The target is an RCK N-terminal domain-containing protein from Haladaptatus, with this sequence: MSQPWKDTINDARQTGNPDTCIIGGDYVGHEIANRLVNKGVSVALVDTMPPSDPPPELTVHCGASLGLTELRRVNIHEGTTILSVCPEDGVNLLMAQLARTQFGVDRVIARVNDPRRVTAFKDLNIETVDAAAALGRLITERW

The starting design is a 75-residue minibinder: SRRERLREGVEILESAVGEEDPEELPGDYEFEDDDDAFAVALAFTARLFPELRDSVERLAEERDPELAEVLREAR

This is the structural model for those sequences.
Amino acid sequence: MSQPWKDTINDARQTGNPDTCIIGGDYVGHEIANRLVNKGVSVALVDTMPPSDPPPELTVHCGASLGLTELRRVNIHEGTTILSVCPEDGVNLLMAQLARTQFGVDRVIARVNDPRRVTAFKDLNIETVDAAAALGRLITERW
Amino acid sequence: SRRERLREGVEILESAVGEEDPEELPGDYEFEDDDDAFAVALAFTARLFPELRDSVERLAEERDPELAEVLREAR
């Protein structure tokens, strides 16, 4: 029988594809990147605001704007999880759809900033994090 | 008009997706209004995923009548 572990090792060494690509989010994106890198996840971060002291394992792609040019430099593939975490819901939806159509990505987790839009994202088969609900829960836990 | 802005946004996205190596991409297209950007993203979804078209049209009819009109015109 073949040696499946050899095939896996060769893919990782030759492709350099990330496990996760984080799109936008400024300080929120930086925090997610740091947490995932600390867990040993292969992470690419695409944003317009670069982190000031990124861990050396973090791949950072900074451009003047978010778009397909920046995403193509990341080597996203269908096994990459996309975290679309901008403060603008339309950008998050657009990035999710671009990732799915252009790179065949199966999994996108989108930050949803306006809770009235959560059902729209879910109806489109996009995993969501309701930012207002999450932050409201954490703050009231301290009250 | 808002309808004209929405049609233009959808055209830009469709053009960018069709190009193999575009310089200006949908992420570079900035809307003044976050609701406009979201509407264009919904229209884009309906064009790329026919199985989601009914869901997008339903959302538009309930929440964004101008988008619903743009979607009907695009058929």
């Amino acid at each position: 029988m073949s040696q499946p572990w050899k095939d896996t090792i060769n893919d990782a060494r030759q492709t350099g594809n990330p496990d996760t690509c984080i799109i936008g989010g400024d300080y929120v994106g930086h925090e997610i990147a740091n947490r995932l890198v600390n867990k040993g996840v292969s992470v690419a971060l695409v944003d317009t605001m670069p982190p000031s002291d990124p861990p050396p394992e973090l791949t950072v792609h900074c451009g003047a704007s978010l778009g397909l040019t920046e995403l193509r430099r990341v080597n996203i593939h269908e096994g990459t999880t996309i975290l679309s975490v901008c403060p603008e819901d339309g950008v998050n939806l657009l990035m999710a759809q671009l990732a799915r159509t252009q790179f065949g990505v199966d999994r996108v987790i989108a930050r949803v900033n306006d809770p009235r839009r959560v059902t729209a994202f879910k109806d489109l088969n996009i995993e969501t994090v309701d930012a207002a609900a999450a932050l409201g829960r954490l703050i009231t836990e301290r009250w | 008009s808002r309808r004209e802005r929405l049609r233009e946004g959808v055209e830009i996205l469709e053009s960018a997706v069709g190009e193999e190596d575009p310089e200006e991409l949908p992420g570079d297209y900035e809307f003044e209004d976050d609701d406009d950007a979201f509407a264009v993203a919904l229209a884009f979804t309906a064009r790329l995923f026919p199985e989601l078209r009914d869901s997008v049209e339903r959302l538009a009819e309930e929440r964004d009548p101008e988008l619903a009109e743009v979607l009907r015109e695009a058929r």

The site is a largely helical face of the target. Gly90, Leu93, Leu94, Leu98, Phe121 and Leu124 give it a nonpolar middle, bordered by polar and charged residues such as Arg72, Asp89, Gln97, Arg100 and Arg117. The binder lays its second helix across this face, flanked by its first helix, a long loop and its third helix. Every structure and every effect on binding described here is computed, not measured. Each mutant is compared with the parent sequence, meaning the best design up to that point.

Arg63→Glu is predicted to be tolerated. In the binder's third helix, Arg63 donates a hydrogen bond to the backbone of target Arg116, while glutamate finds no steady partner. Elsewhere, binder Tyr29 gains a contact with target Leu94 and binder Asp28 leaves target Ser65. The hydrogen bond appears to be worth little, but there is no net gain and the parent sequence stays.

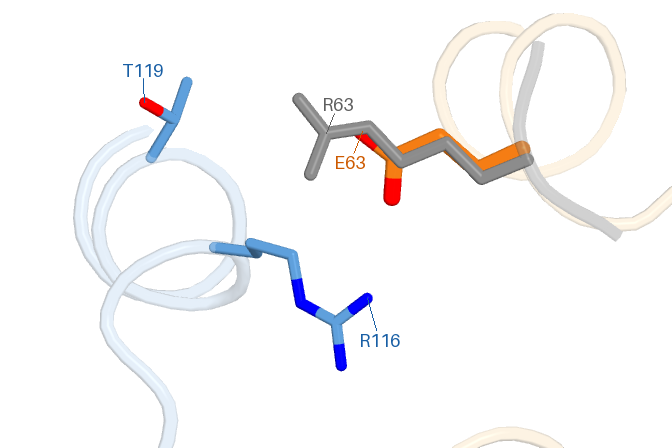
Arg63→Glu near target Arg116 and Thr119, with the old side chain in gray, the new one in orange and target residues in blue. Here and below, any dashes link polar atoms that lie close in one sampled model; the text goes by what most predictions agree on, which may be fewer bonds.

Phe38→Ile is computed to be strongly unfavorable. From the second helix, Phe38 rests against target Asp89, Gly90, Leu93, Arg117 and Phe121. With isoleucine, the binder cannot be placed on the target with any confidence. Isoleucine is also hydrophobic, but it is shorter and branches near the backbone, so it probably cannot fill a space suited to a flat ring. The edit is dropped.

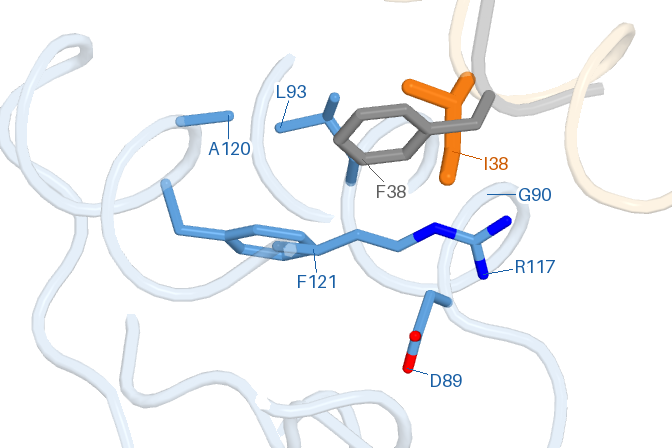
Phe38→Ile with target Asp89, Gly90, Leu93, Arg117, Ala120 and Phe121.

Leu13→Gly underperforms in silico. Leu13 reaches from the binder's first helix to target Leu94, and glycine has no side chain to do so. A new salt bridge between binder Asp21 and target Arg72 does not make up the difference. The cost may come from the lost nonpolar contact, from glycine's tendency to loosen a helix, or from both. Leu13 stays.

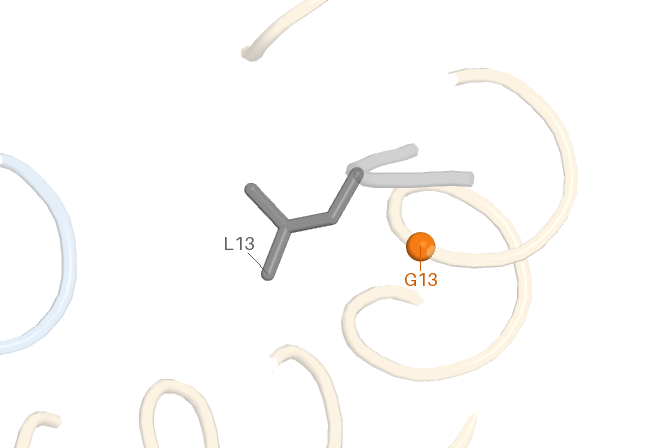
Leu13→Gly, with the old binder laid onto the new pose and no target residue near enough to draw.

Together, Ala37→Val and Leu52→Tyr are predicted to be advantageous. In the second helix, Ala37 touches target Gly90, and the larger valine also reaches target Val91. In the third helix, Leu52 only lies against target Leu124. Tyrosine keeps that contact, extends to target Asn125, and hydrogen-bonds to Arg100, Asn125 and the backbone of Leu124. A ring tipped with a hydroxyl plausibly suits this border between nonpolar and polar surface, though the credit cannot be divided between the edits. This mutant becomes the parent sequence.

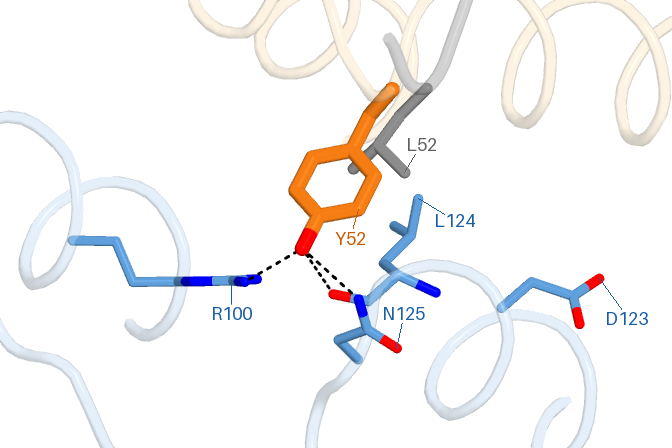
Leu52→Tyr with target Arg100, Asp123, Leu124 and Asn125.

Leu42→Tyr is predicted to be severely damaging. Leu42 sits in the second helix against target Leu93. Tyrosine touches target Ala120 and Leu124 as well, while binder Val17 loses its contact with target Gln102. Touching more of the target evidently does not ensure a better fit: the ring may crowd the interface or put its hydroxyl in nonpolar surroundings. Leucine is retained.

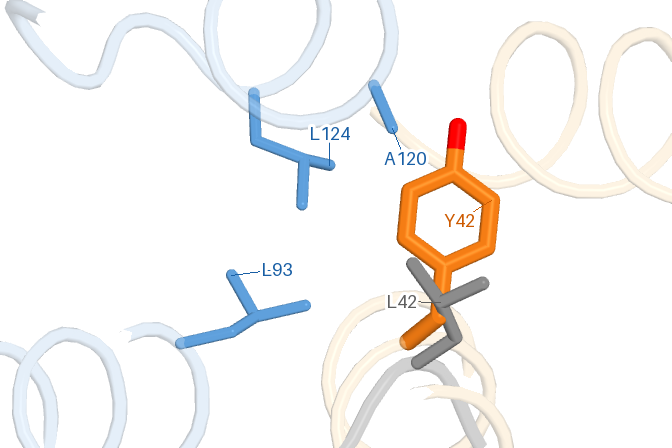
Leu42→Tyr with target Leu93, Ala120 and Leu124.

The mutant carrying Phe38→Tyr and Arg63→Ala performs on a par with the parent sequence in silico. Tyr38 still meets target Gly90, Leu93, Arg117 and Phe121, although it gives up Asp89 and Ala120. Ala63 cannot hydrogen-bond to target Arg116, and binder Pro26 comes away from target Leu94. Set beside the isoleucine result, this suggests that an aromatic ring is what matters at binder position 38. Neither edit is kept.

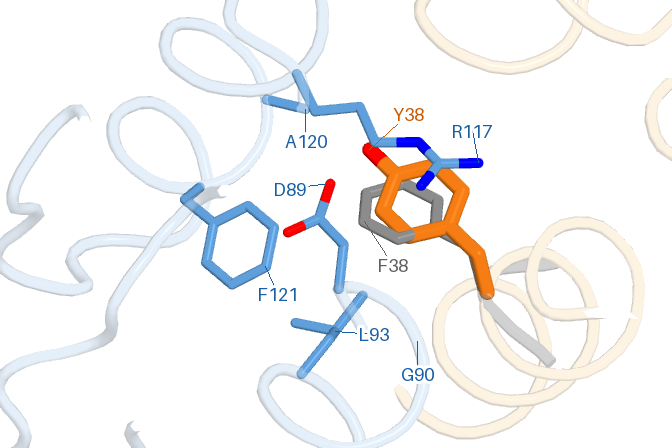
Phe38→Tyr with target Asp89, Gly90, Leu93, Arg117, Ala120 and Phe121.

Asp21→Ile is computed to be unfavorable. Asp21, in the binder's long loop, only grazes target Thr69 and Arg72 in this parent sequence. Isoleucine settles against Arg72, but binder Glu20 loses its backbone hydrogen bond to that arginine, and binder Val17 and Pro26 lose touch with target Gln102 and Leu94, respectively. A branched, hydrophobic side chain may reshape the loop at its neighbors' expense. The edit is discarded.

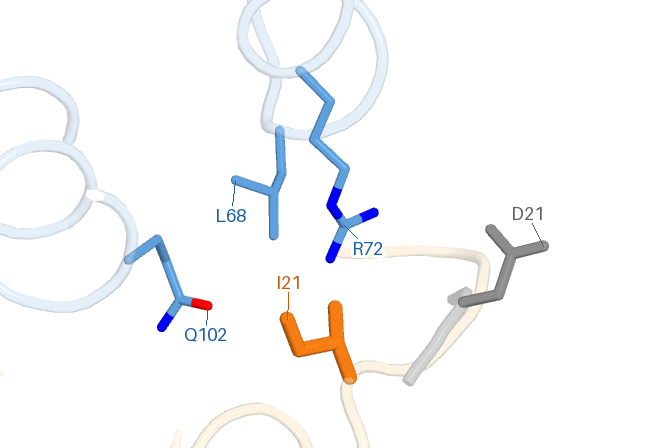
Asp21→Ile, with the old binder laid onto the new pose, beside target Leu68, Arg72 and Gln102.

Phe49→Leu outperforms the parent sequence in silico. In the loop after the second helix, Phe49 lies against target Gln97, Arg100 and Thr101, whereas leucine touches only Thr101. Binder Tyr52 also loses its hydrogen bond to the backbone of target Leu124, and binder Pro26 its contact with target Leu94. These losses do not explain the gain, although a smaller side chain may sit more easily by this polar rim. Leu49 joins Val37 and Tyr52 in the new parent sequence.

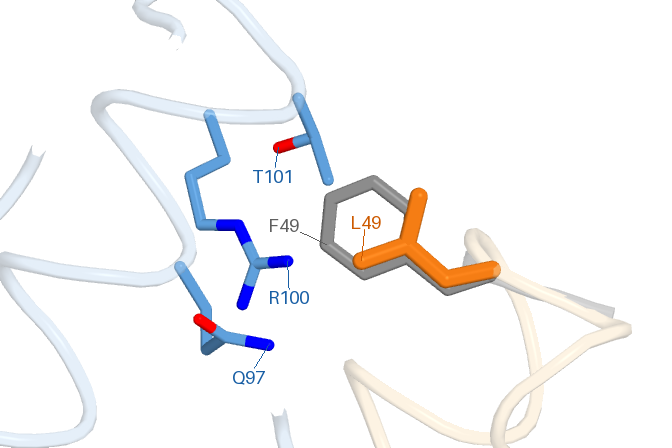
Phe49→Leu with target Gln97, Arg100 and Thr101.

Arg63→Asn is computed to be neutral. The shorter asparagine does not replace the binder's hydrogen bond to the backbone of target Arg116. As with glutamate and alanine, the loss has little effect, perhaps because a bond at the edge of the interface competes with water. The parent sequence is unchanged.

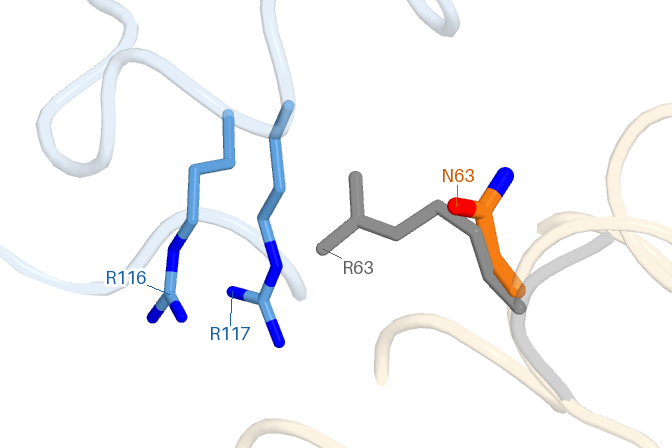
Arg63→Asn near target Arg116 and Arg117.

Combining Glu14→Arg with Leu59→Tyr is predicted to be tolerated. Position 14, in the binder's first helix, has no lasting contact with the target under either charge. In the third helix, Tyr59 rests on target Ala120 just as leucine does, and binder Tyr52 regains its hydrogen bond to the backbone of target Leu124. The larger ring finds no new partner, which may be why nothing improves, and the pair is set aside.

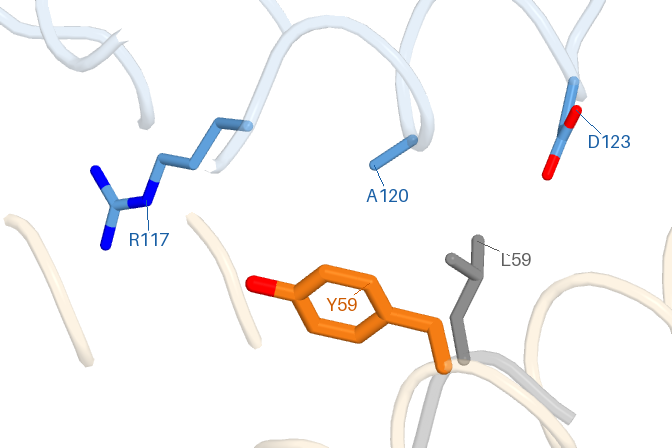
Leu59→Tyr with target Arg117, Ala120 and Asp123.

Glu8→Arg with Glu14→Arg makes no appreciable difference in silico. Both positions are in the binder's first helix, and neither engages the target before or after the edits. Even a double charge reversal seems to matter little away from the contact surface. The parent sequence keeps both glutamates.

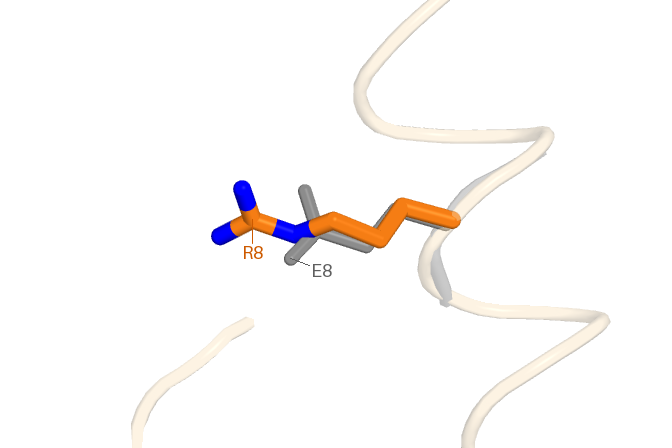
Glu8→Arg, with no target residue close enough to be drawn.

For Glu8→Arg paired with Glu32→Ala, the computed outcome is essentially unchanged. Binder position 8 again stays clear of the target, and position 32, in the long loop, holds no steady contact as glutamate or alanine. Making the binder less acidic at these positions brings no evident benefit, so neither edit is adopted.

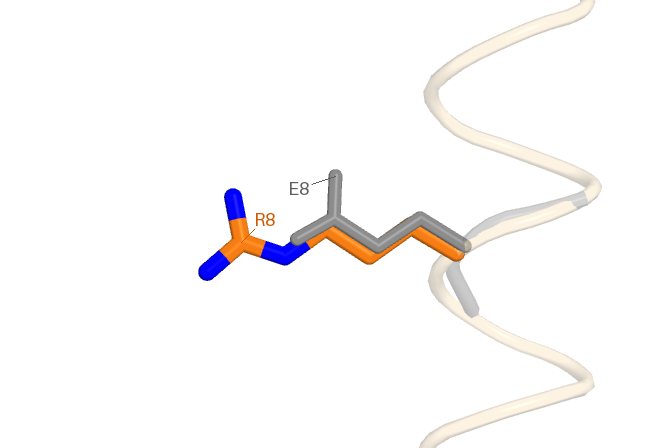
Glu8→Arg, shown without target residues because none lies nearby.

Glu19→Ala and Asp21→Ser, both in the long loop, are together predicted to be tolerated. Glu19 has no steady partner, and alanine only brushes target Arg72. In the current parent sequence, binder Asp21 forms a salt bridge with Arg72, which serine gives up without finding another contact. That ion pair looks dispensable, but the mutant offers no advantage and is not carried forward.

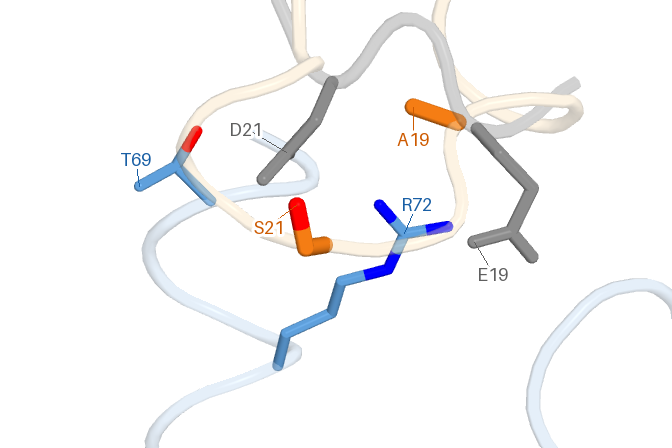
Glu19→Ala and Asp21→Ser near target Thr69 and Arg72.

Leu25→Met with Asp34→Tyr is predicted to be damaging. In the long loop, Leu25 covers target Gly67 and Leu68, while methionine touches Leu68 and Leu98. Near the start of the second helix, Asp34 hydrogen-bonds to the backbone of target Asp89, Gly90 and Val91 and forms a salt bridge with Arg117. Tyrosine lies against target Glu88 and Val91 but makes none of those bonds. A carboxylate is well suited to the free backbone amides where a target helix begins, so its loss is the likelier cause, although the edits are not tested separately. Both are dropped.

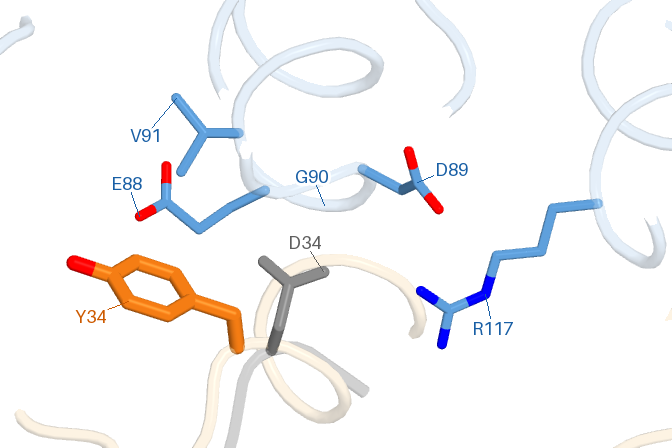
Asp34→Tyr with target Glu88, Asp89, Gly90, Val91 and Arg117.

On its own, Asp21→Ser is computed to be neutral. The binder again gives up its salt bridge to target Arg72 at no clear cost. The earlier penalty for isoleucine therefore probably reflects its shape or hydrophobicity more than the missing charge. The parent sequence keeps Asp21.

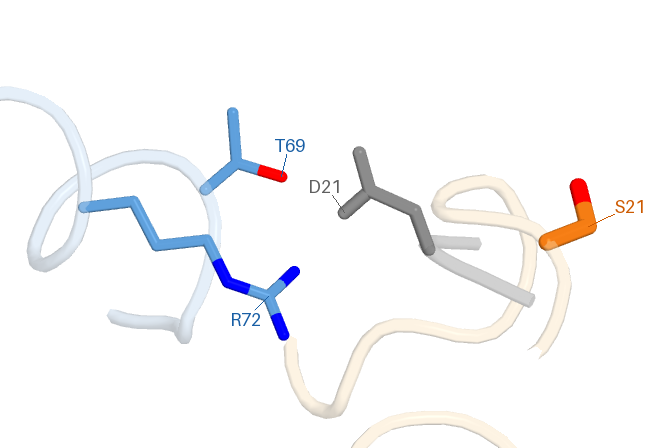
Asp21→Ser near target Thr69 and Arg72.

The mutant with Ala16→Glu and Phe38→Asp underperforms by a wide margin in silico. The binder adopts a different pose. Ala16, in the first helix, lightly touches target Leu68 and Arg72, but Glu16 ends up against target Thr119 and near the like charge of Asp123. Binder position 38 leaves its pocket by target Leu93 and Phe121, and the aspartate instead pairs with Arg100, touches Thr101 and makes a backbone hydrogen bond to Gln97. Losing the aromatic anchor is a plausible cause, given the isoleucine result, but Glu16 may contribute. Neither edit is kept.

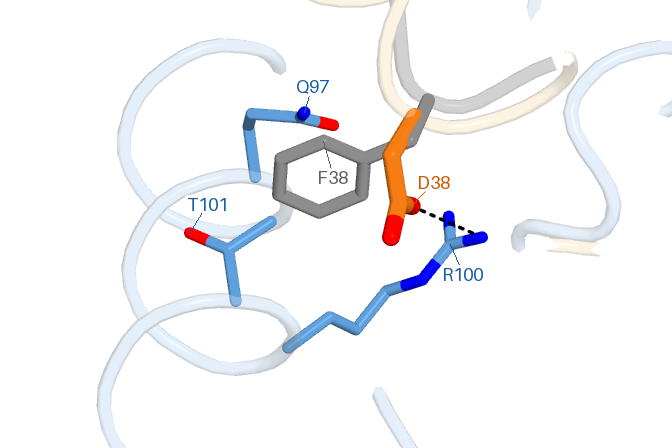
Phe38→Asp, with the old binder laid onto the new pose, beside target Gln97, Arg100 and Thr101.

Ala41→Met is computed to be highly unfavorable. Ala41 holds the second helix close against target Leu93 and Leu94. Methionine touches Gly90 and Leu94 instead, and the pose shifts. Binder Leu13, Val17 and Asp34 lose their contacts with target Leu94, Gln102 and Glu88, respectively, and binder Asp35 nears the like-charged target Asp114. New contacts from binder Pro22 to target Leu68 and from the Asp34 backbone to target Arg117 do not compensate. There seems to be no room for a long side chain here, and alanine stays.

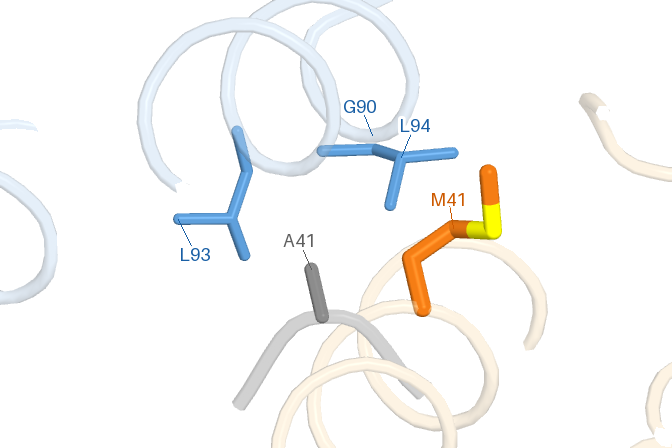
Ala41→Met with target Gly90, Leu93 and Leu94.

The best design overall carries Ala37→Val, Phe49→Leu and Leu52→Tyr. It far outperforms the starting design in silico, and its interface is predicted with confidence.

Its sequence is: SRRERLREGVEILESAVGEEDPEELPGDYEFEDDDDVFAVALAFTARLLPEYRDSVERLAEERDPELAEVLREAR

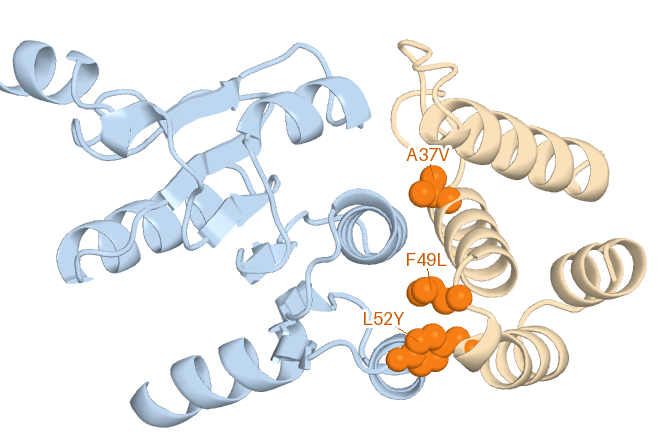
The final complex, with the target in pale blue, the binder in pale orange and the side chains that differ from the start as orange spheres.

For this target, the predictions favor a closely fitted helix over Gly90, Leu93 and Leu94. On the binder, that means an aromatic ring at position 38, a small side chain such as alanine at 41 and leucine rather than tyrosine at 42, with Leu13 supporting from the first helix. Binder Asp34 appears worth keeping for its bonds to the target's 89–91 backbone and Arg117. Around this core, the predictions favor leucine over phenylalanine at binder position 49, by target Thr101, and the combination of Val37 over target Gly90 with Tyr52 reaching target Arg100 and Asn125. Binder Phe44, Thr45 and Leu48 also line the interface, but no mutant tests them.

Binder positions 8, 14, 19, 32, 59 and 63 accept the edits tried with no predicted gain, and position 21 accepts either aspartate or serine. The predictions argue against removing the ring at binder position 38, adding bulk at 41 or 42, and placing glycine at 13 or isoleucine at 21. Throughout, they favor a side chain that fits its place over one that simply touches more of the target.